# Shaping a nanobody against a winged helix regulator

The target was a winged helix-turn-helix transcriptional regulator from the archaeal group Nitrososphaerota. The site spanned several helices and their neighbouring strands and loops, mixing hydrophobic and charged side chains.

Target sequence: MSELEGSLNAISGNKVITAKRKRDDDVDTRNPNSKFIAGVIKLISDDKTRLIFNTIFLESGDSSETLRTELKLTRKQYYSRISRLIKAGLVKRQKGKYFVTAFGRVIFDSHRLLGTAIKNYWKLKAIDSLGVANDSKMPKEQRNKIIEELIDNLQLKDISLSTKF

Starting nanobody: QVQLVESGGGLVQPGGSLRLSCVASGFTVRDYNMNWFRQAPGKEREFVAGVSSNEDFTYYADSVKGRFTVSRDDAKNTVYLQMNSLKPEDTGVYYCKRRADDDDDELWGQGTQVTVSS

In silico complex, binder last:
């Protein structure tokens, strides 16, 4: 049933033969990961959902009712957001408790890094002016010393220092 | 052997300050989310403050926002809870907790008593 998937009224029921069978009816799939990525971004862009996610990440989930009340959500609204976090693979439920998955940790770190990058926008723009032309041949060690003095955040510094290969 | 040991509790007057320490052995605190919880007599253990691995993201219970500050000293493998403007309602046993990805890695300290009383 889940719903009508077993139905073969593909012609009359808006039932795209393949799409309605399993909820993966994304007809614009030149990049099969693009809808999943967009779904994750959309999910964490909701302020209340993001706060719930962060609280699960930082806590064991034992105080979730306190957060629900603070966010002024009904129980249905609160657990619907958690259900979506689980469906997206960011959160898992284990013996009645909620935990952030390994994927969820990566998403959490990526979101926090975006905020850090925004706070450091002008420093990052200054880095763009350092010997950007390969023909300048600025020594990598000299460039790296400037970046180390300019950027205080360790994760942002590591990204800025990365030479790839 | 993996363990957490809290210290710095004591008796303090309302409006006073205390700094709690949580020293970790057997693992590196920087790699884990580290939380403070507290338990008042006759009540359930409640979240107070936490700090995430790597990003120093912090989160506080509403009851302590603006008064408490959680921090981490990687060189000493220690997590701190600076408690200012203490109230009688802050009285309880304060526990340090290592947040795990599942129940199997959860680690609690033995707790330190904080009493706010005139």
């Amino acid at each position: 049933m889940s719903e009508l998937e077993g139905s073969l009224n593909a012609i009359s029921g808006n039932k795209v033969i393949t799409a309605k069978r399993k909820r993966d009816d994304d007809v614009d799939t030149r990049n099969p990961n693009s809808k999943f990525i967009a779904g994750v971004i959309k999910l964490i862009s909701d302020d209340k959902t993001r706060l719930i996610f962060n609280t699960i990440f930082l806590e064991s989930g034992d105080s979730s009712e306190t957060l629900r009340t603070e966010l002024k959500l009904t129980r249905k609204q609160y657990y619907s957001r958690i259900s979506r976090l689980i469906k997206a693979g960011l959160v898992k439920r284990q013996k009645g408790k909620y935990f952030v998955t390994a994927f969820g940790r990566v998403i959490f770190d990526s979101h926090r890094l975006l905020g850090t990058a925004i706070k450091n926008y002008w420093k990052l723009k200054a880095i763009d002016s350092l010997g950007v032309a390969n023909d300048s041949k600025m020594p990598k060690e000299q460039r790296n010393k400037i970046i180390e003095e300019l950027i205080d955040n360790l994760q942002l510094k590591d990204i800025s220092l990365s030479t790839k290969f | 052997q993996v363990q957490l040991v809290e210290s710095g509790g004591g008796l303090v007057q309302p409006g006073g300050s205390l700094r709690l320490s949580c020293v970790a052995s057997g693992f590196t605190v920087r790699d884990y989310n580290m939380n403070w919880f507290r338990q008042a007599p006759g009540k359930e253990r409640e979240f107070v403050a936490g700090v995430s691995s790597n990003e120093d993201f912090t989160y506080y219970a509403d009851s302590v926002k603006g008064r408490f500050t959680v921090s981490r000293d990687d060189a000493k493998n220690t997590v701190y809870l600076q408690m200012n403007s203490l109230k009688p309602e802050d009285t309880g046993v304060y526990y340090c907790k290592r947040r795990a990805d599942d129940d199997d890695d959860e680690l609690w300290g033995q707790g330190t008593q904080v009493t706010v009383s005139s």

Residues are numbered sequentially along each chain, not by an antibody scheme. All structures and outcomes here are computed predictions, untested by experiment. Each design was made from, and compared with, the best so far: the working design. The starting nanobody had no reliable placement on the target.

## The CDR loops

The first design put phenylalanine in place of Arg99 in the binder's CDR3. The bottom line was poorer predicted binding. Neither version had a trustworthy pose, so no contacts could explain why.

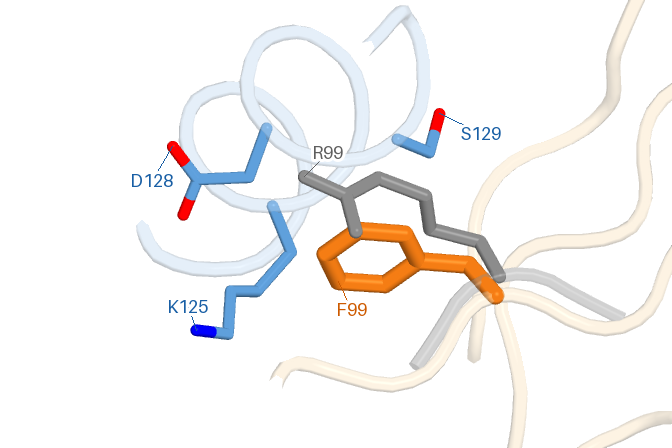
Phenylalanine (orange) in place of binder Arg99 (gray, overlaid on the new pose), with target Lys125, Asp128 and Ser129 in blue. Each close-up shows one of several predicted models, with close polar atoms joined by dashes; the text follows the consensus of the predictions, so the two can differ.

Arginine in place of Phe57, in the binder's CDR2, was computed to be detrimental. It traded an aromatic ring for a positive charge, but the placement was again too uncertain to interpret.

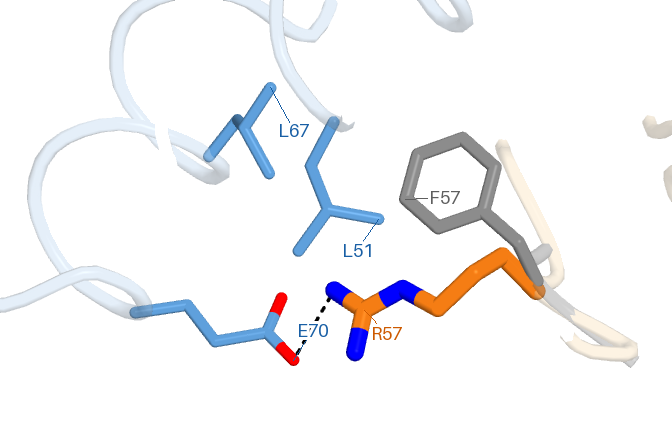
Arginine in place of binder Phe57, overlaid on the new pose with target Leu51, Leu67 and Glu70.

With phenylalanine in place of Asn33 in CDR1 and methionine in place of Arg99 in CDR3, the modelled complex seemed more loosely bound. No clear pose emerged, and neither replacement could be blamed alone.

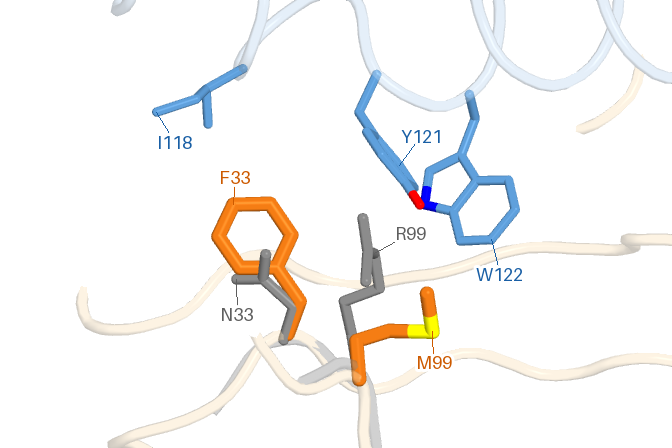
Phenylalanine and methionine in place of binder Asn33 and Arg99, overlaid on the new pose with target Ile118, Tyr121 and Trp122.

For lysine in place of binder Arg99, predicted affinity rose sharply, and this became the working design. The nanobody now took a definite position, with the lysine against target Phe57 and Leu58. Lysine keeps arginine's charge without its broad tip. Since phenylalanine had not helped, nor methionine in its pairing, this spot may have suited a slim chain with a charged end.

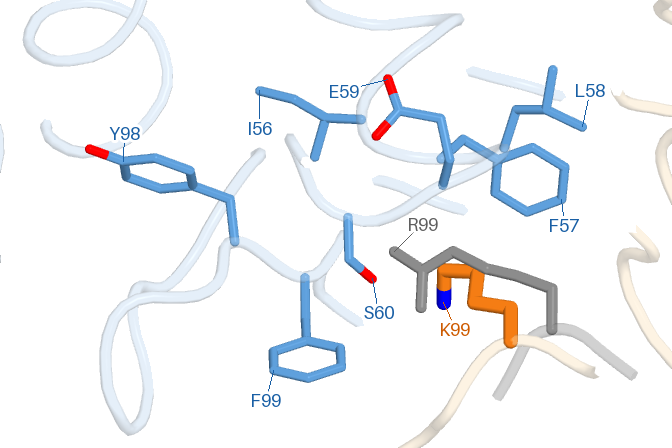
Lysine in place of binder Arg99, with target Phe57, Leu58, Glu59 and Ser60.

## CDR2 and the helical face

Next came tryptophan in place of binder Phe57. The upshot was far poorer predicted binding. The phenylalanine had nestled among target Leu51, Asn54, Thr55, Leu58 and Arg112, whereas the new design could not be placed reliably. The double ring was perhaps too large.

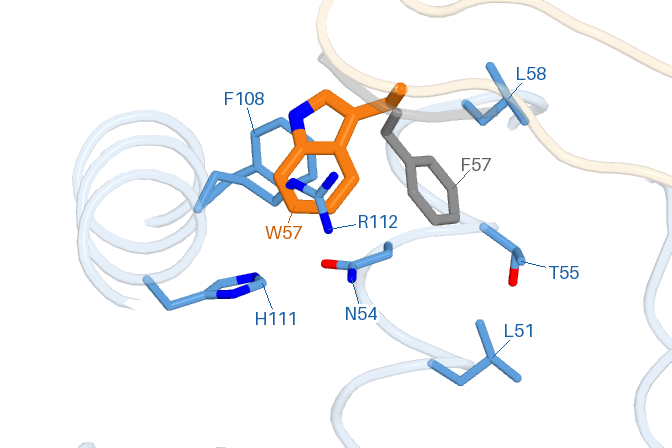
Tryptophan in place of binder Phe57, laid onto the earlier pose with target Leu51, Leu58, Phe108 and Arg112.

Threonine in place of binder Tyr59, also in CDR2, was predicted to be strongly detrimental. Tyrosine had rested against target Thr55 and Leu67 and hydrogen-bonded to Glu70. Threonine also has a hydroxyl but probably lacked the reach, and the pose became uncertain.

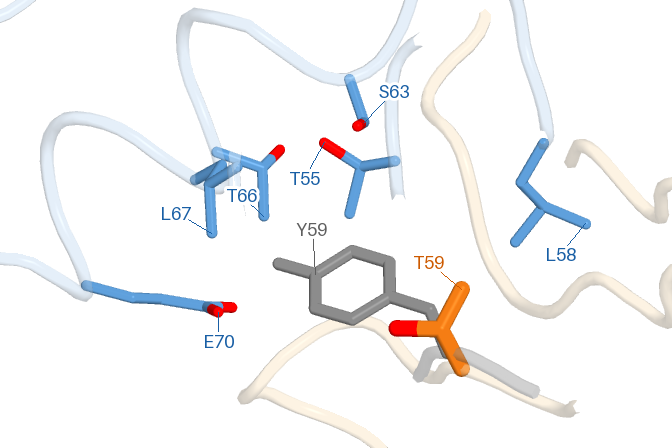
Threonine in place of binder Tyr59, laid onto the earlier pose with target Thr55, Leu67 and Glu70.

With glutamine in place of binder Phe57, the modelled complex seemed much looser. It had no dependable pose. A flexible polar amide was presumably a poor substitute for a ring lying against target Leu51 and Leu58.

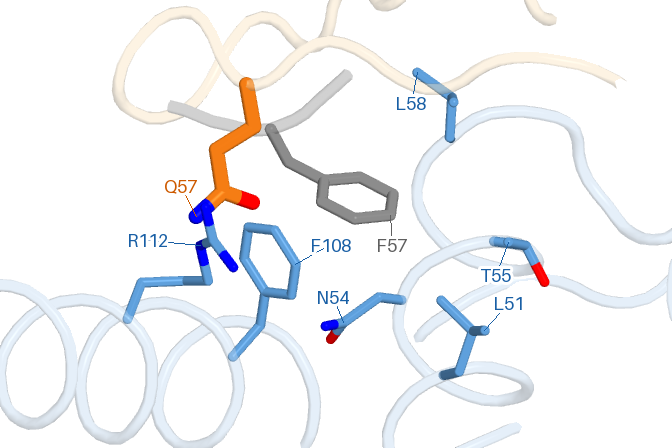
Glutamine in place of binder Phe57, laid onto the earlier pose with target Leu51, Asn54, Thr55 and Leu58.

## Around the strands and the adjoining helices

For serine in place of Asp56 in CDR2 and tryptophan in place of Asp102 in CDR3, predicted affinity rose, and both were carried forward. Serine retained a backbone hydrogen bond to target Arg112. Tryptophan gave up a salt bridge with target Lys92 to lie across Lys92, Phe99 and Thr101, while binder Tyr59 gained contact with target Leu51. Broader packing may have outweighed the lost charge pair, though the replacements were not separated.

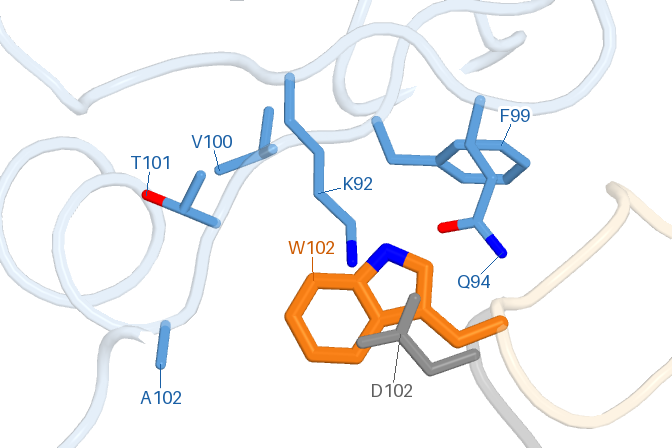
Tryptophan in place of binder Asp102, with target Lys92, Phe99 and Thr101.

Aspartate in place of Asn35 in CDR1 came with lysine in place of Asp101 in CDR3. The result was much poorer computed binding. Asn35 had hydrogen-bonded to the backbone of target Leu58, while Asp101 had only grazed target Phe99; afterwards, no pose was convincing. Aspartate lacks asparagine's hydrogen-bond donor, a plausible cause, but the charge reversal could also have mattered.

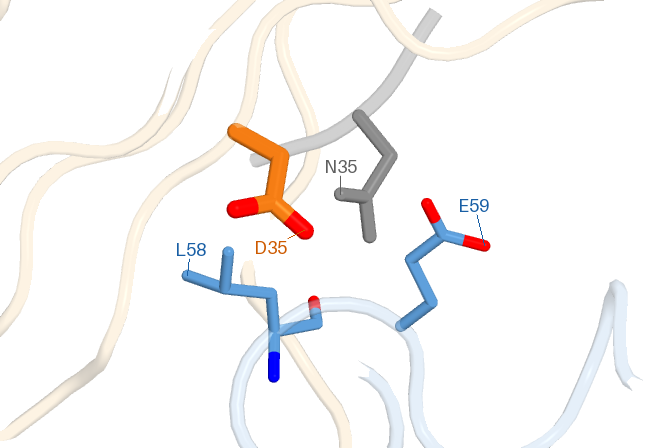
Aspartate in place of binder Asn35, with target Leu58 and Glu59.

Another design combined lysine in place of binder Asn33 with aspartate in place of Asn35. The computed verdict was severely detrimental. Asn33 had touched target Phe57 and Leu58 and hydrogen-bonded to the former's backbone. The pose lost its definition, suggesting that these small amides together helped position the nanobody along the target's main chain.

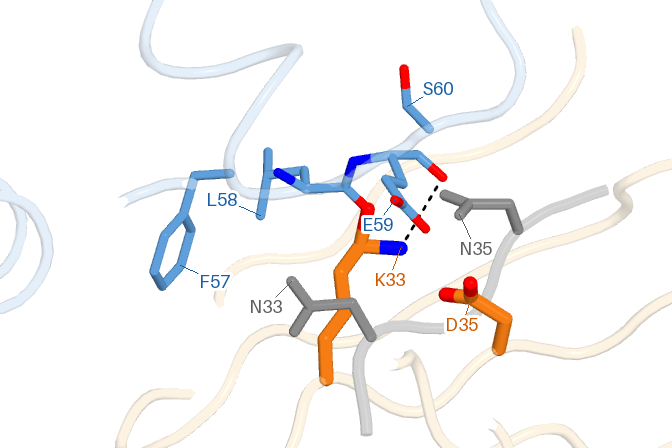
Lysine and aspartate in place of binder Asn33 and Asn35, with target Phe57, Leu58, Glu59 and Ser60.

## Across CDR2 and CDR3

With tyrosine in place of binder Phe57 and aspartate in place of Trp102, the predicted complex seemed far more loosely bound. The pose shifted: tyrosine left the leucine-lined patch, lying against target Phe108 and Arg112 and hydrogen-bonding to Asp109. Aspartate regained the salt bridge to target Lys92 but lacked tryptophan's packing with Phe99 and Thr101. Framework contacts from binder Phe37 and Phe47 also disappeared. The added hydroxyl may have favored a more polar setting, although either replacement could have contributed.

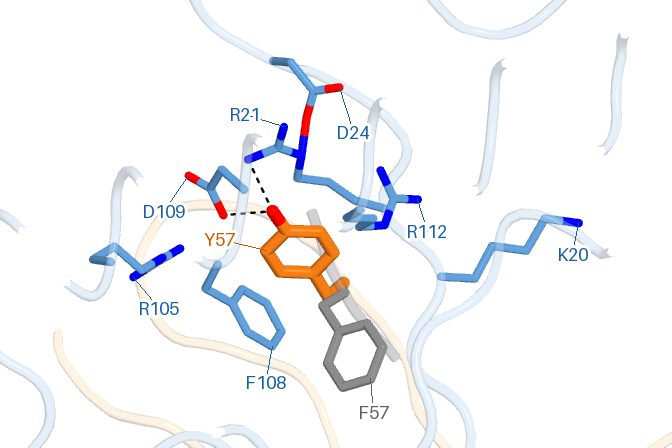
Tyrosine in place of binder Phe57, overlaid on the new pose with target Phe108, Asp109 and Arg112.

For aspartate in place of Ser53 in CDR2 and tyrosine in place of Asp101 in CDR3, expected affinity rose, and both joined the working design. Serine had lacked a steady partner, whereas aspartate formed a salt bridge with target Arg105. Tyrosine exchanged a glancing contact for packing against target Phe57, Val100 and Arg105, plus a hydrogen bond between its backbone and Val100's. Charge pairing and surface burial may both have helped.

Elsewhere, binder Asn54 hydrogen-bonded to target Asp109, and binder Asp104 paired with target Lys97. Binder Lys99 traded its contact with target Phe57 for a hydrogen bond to Ser60.

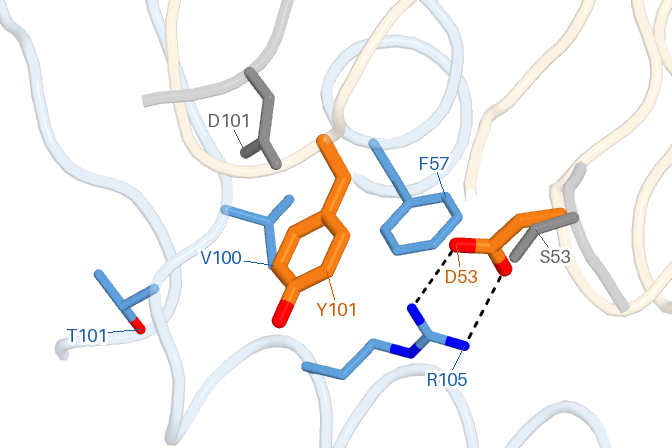
Aspartate and tyrosine in place of binder Ser53 and Asp101, overlaid on the new pose with target Phe57, Val100 and Arg105.

Glycine in place of Ala100 in CDR3 meant poorer predicted binding. Both residues only brushed target Ser60, but neighbouring binder Tyr101 lost its packing and backbone bond with target Val100. Glycine's flexibility may have unsettled the loop.

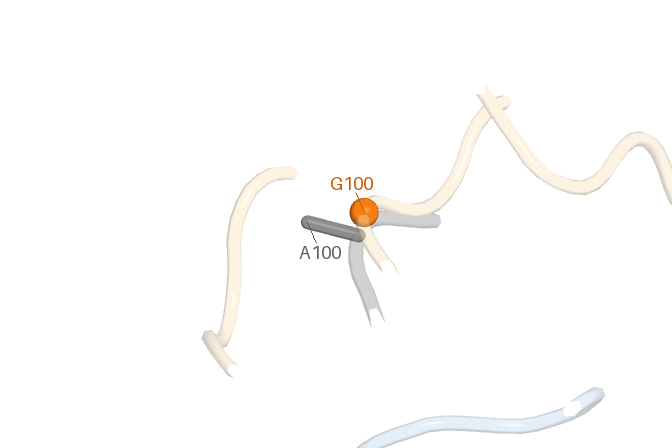
Glycine in place of binder Ala100, with no target residue near enough to draw.

Alanine in place of Asp103 in CDR3 was computed to be essentially inconsequential, so the working design stayed. Either residue merely skimmed target Phe99, suggesting that the charge contributed little.

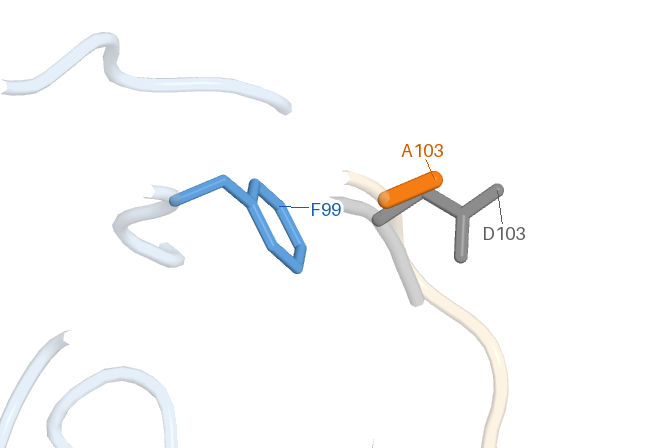
Alanine in place of binder Asp103, with target Phe99.

## The base of CDR2

With tyrosine in place of binder Val51, the modelled complex seemed much more loosely bound. Valine had scarcely reached target Leu58, and tyrosine found no lasting partner. The pose moved, pulling binder Asn33 and Ser52 off target Phe57. The bulky ring may have disturbed the loop's support.

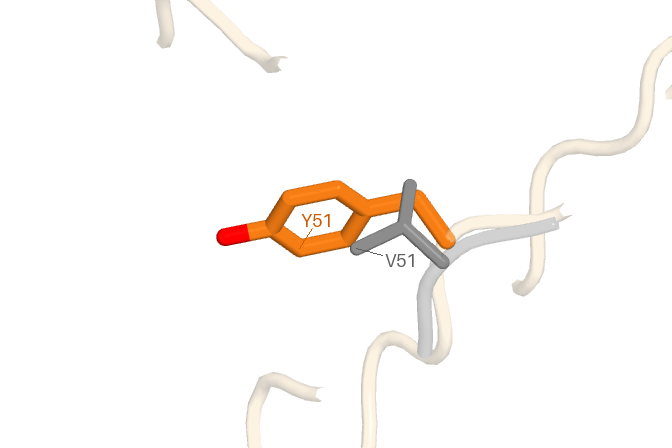
Tyrosine in place of binder Val51, overlaid on the new pose, with no target residue near enough to draw.

For threonine in place of binder Ser52 and aspartate in place of Trp102, predicted affinity fell steeply. Serine had sat against target Phe57; in the shifted pose, threonine only grazed Leu58. Tryptophan had by now touched the target only lightly, and aspartate restored the salt bridge to target Lys92. Binder Asn33 lost its packing, so the damage seemed to spread beyond the replaced residues.

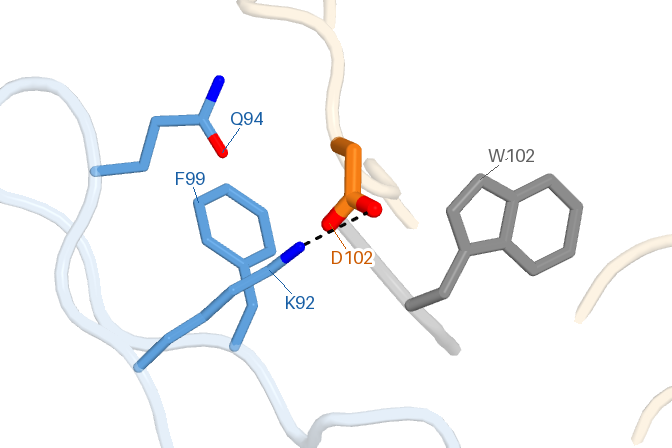
Aspartate in place of binder Trp102, overlaid on the new pose with target Lys92, Gln94 and Phe99.

Threonine in place of binder Ser52 was also paired with alanine in place of Asp103. The bottom line was far poorer predicted binding. Alanine alone had made little difference, which pointed to threonine and its extra methyl group. Yet threonine still lay against target Phe57, so the contacts did not explain the loss.

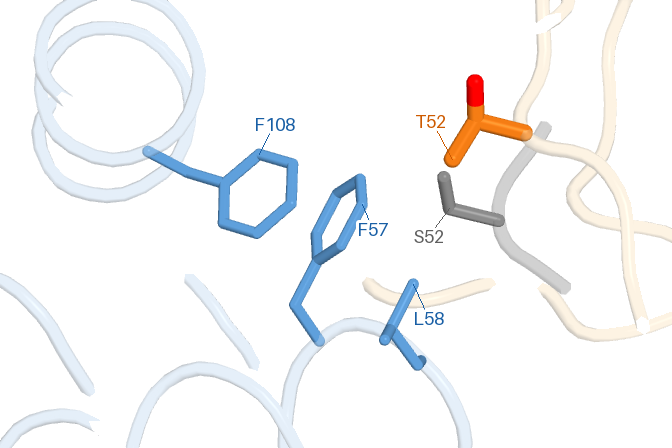
Threonine in place of binder Ser52, with target Phe57, Leu58 and Phe108.

## What this target wants

The best design carried Asp53, Ser56, Lys99, Tyr101 and Trp102. It was predicted to bind far better than the start, with moderate confidence in its interface.

Final nanobody: QVQLVESGGGLVQPGGSLRLSCVASGFTVRDYNMNWFRQAPGKEREFVAGVSDNESFTYYADSVKGRFTVSRDDAKNTVYLQMNSLKPEDTGVYYCKRKAYWDDDELWGQGTQVTVSS

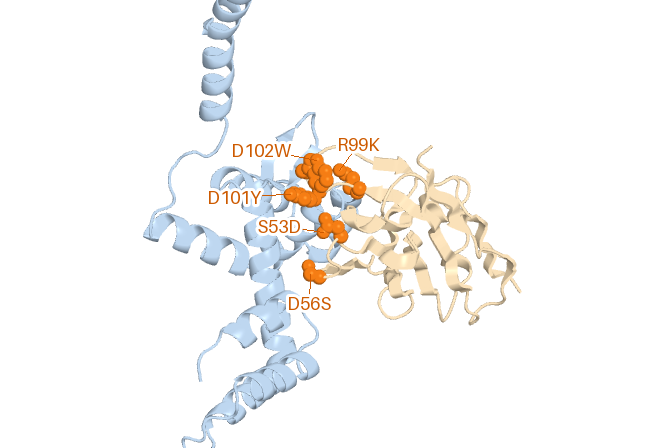
The final complex, with the target pale blue, the binder pale orange and side chains that differ from the start as orange spheres.

The predictions favored aromatic rings on the helical face: binder Phe57 against target Leu51 and Leu58, and binder Tyr59 reaching target Glu70. Binder Asn33 and Asn35 supplied neutral amides for the target's backbone, and lysine was the best residue tried at binder position 99. Two pairs extended the interface: Ser56 with Trp102, and an acidic Asp53 with an aromatic Tyr101, the latter two both meeting target Arg105.

The predictions argued against enlarging binder Phe57 or making it polar, shortening Tyr59, or charging the CDR1 asparagines, although those asparagines were changed only in paired replacements. They also favored preserving the binder's small supporting residues, with no added bulk at Val51 or Ser52 and no glycine in place of Ala100.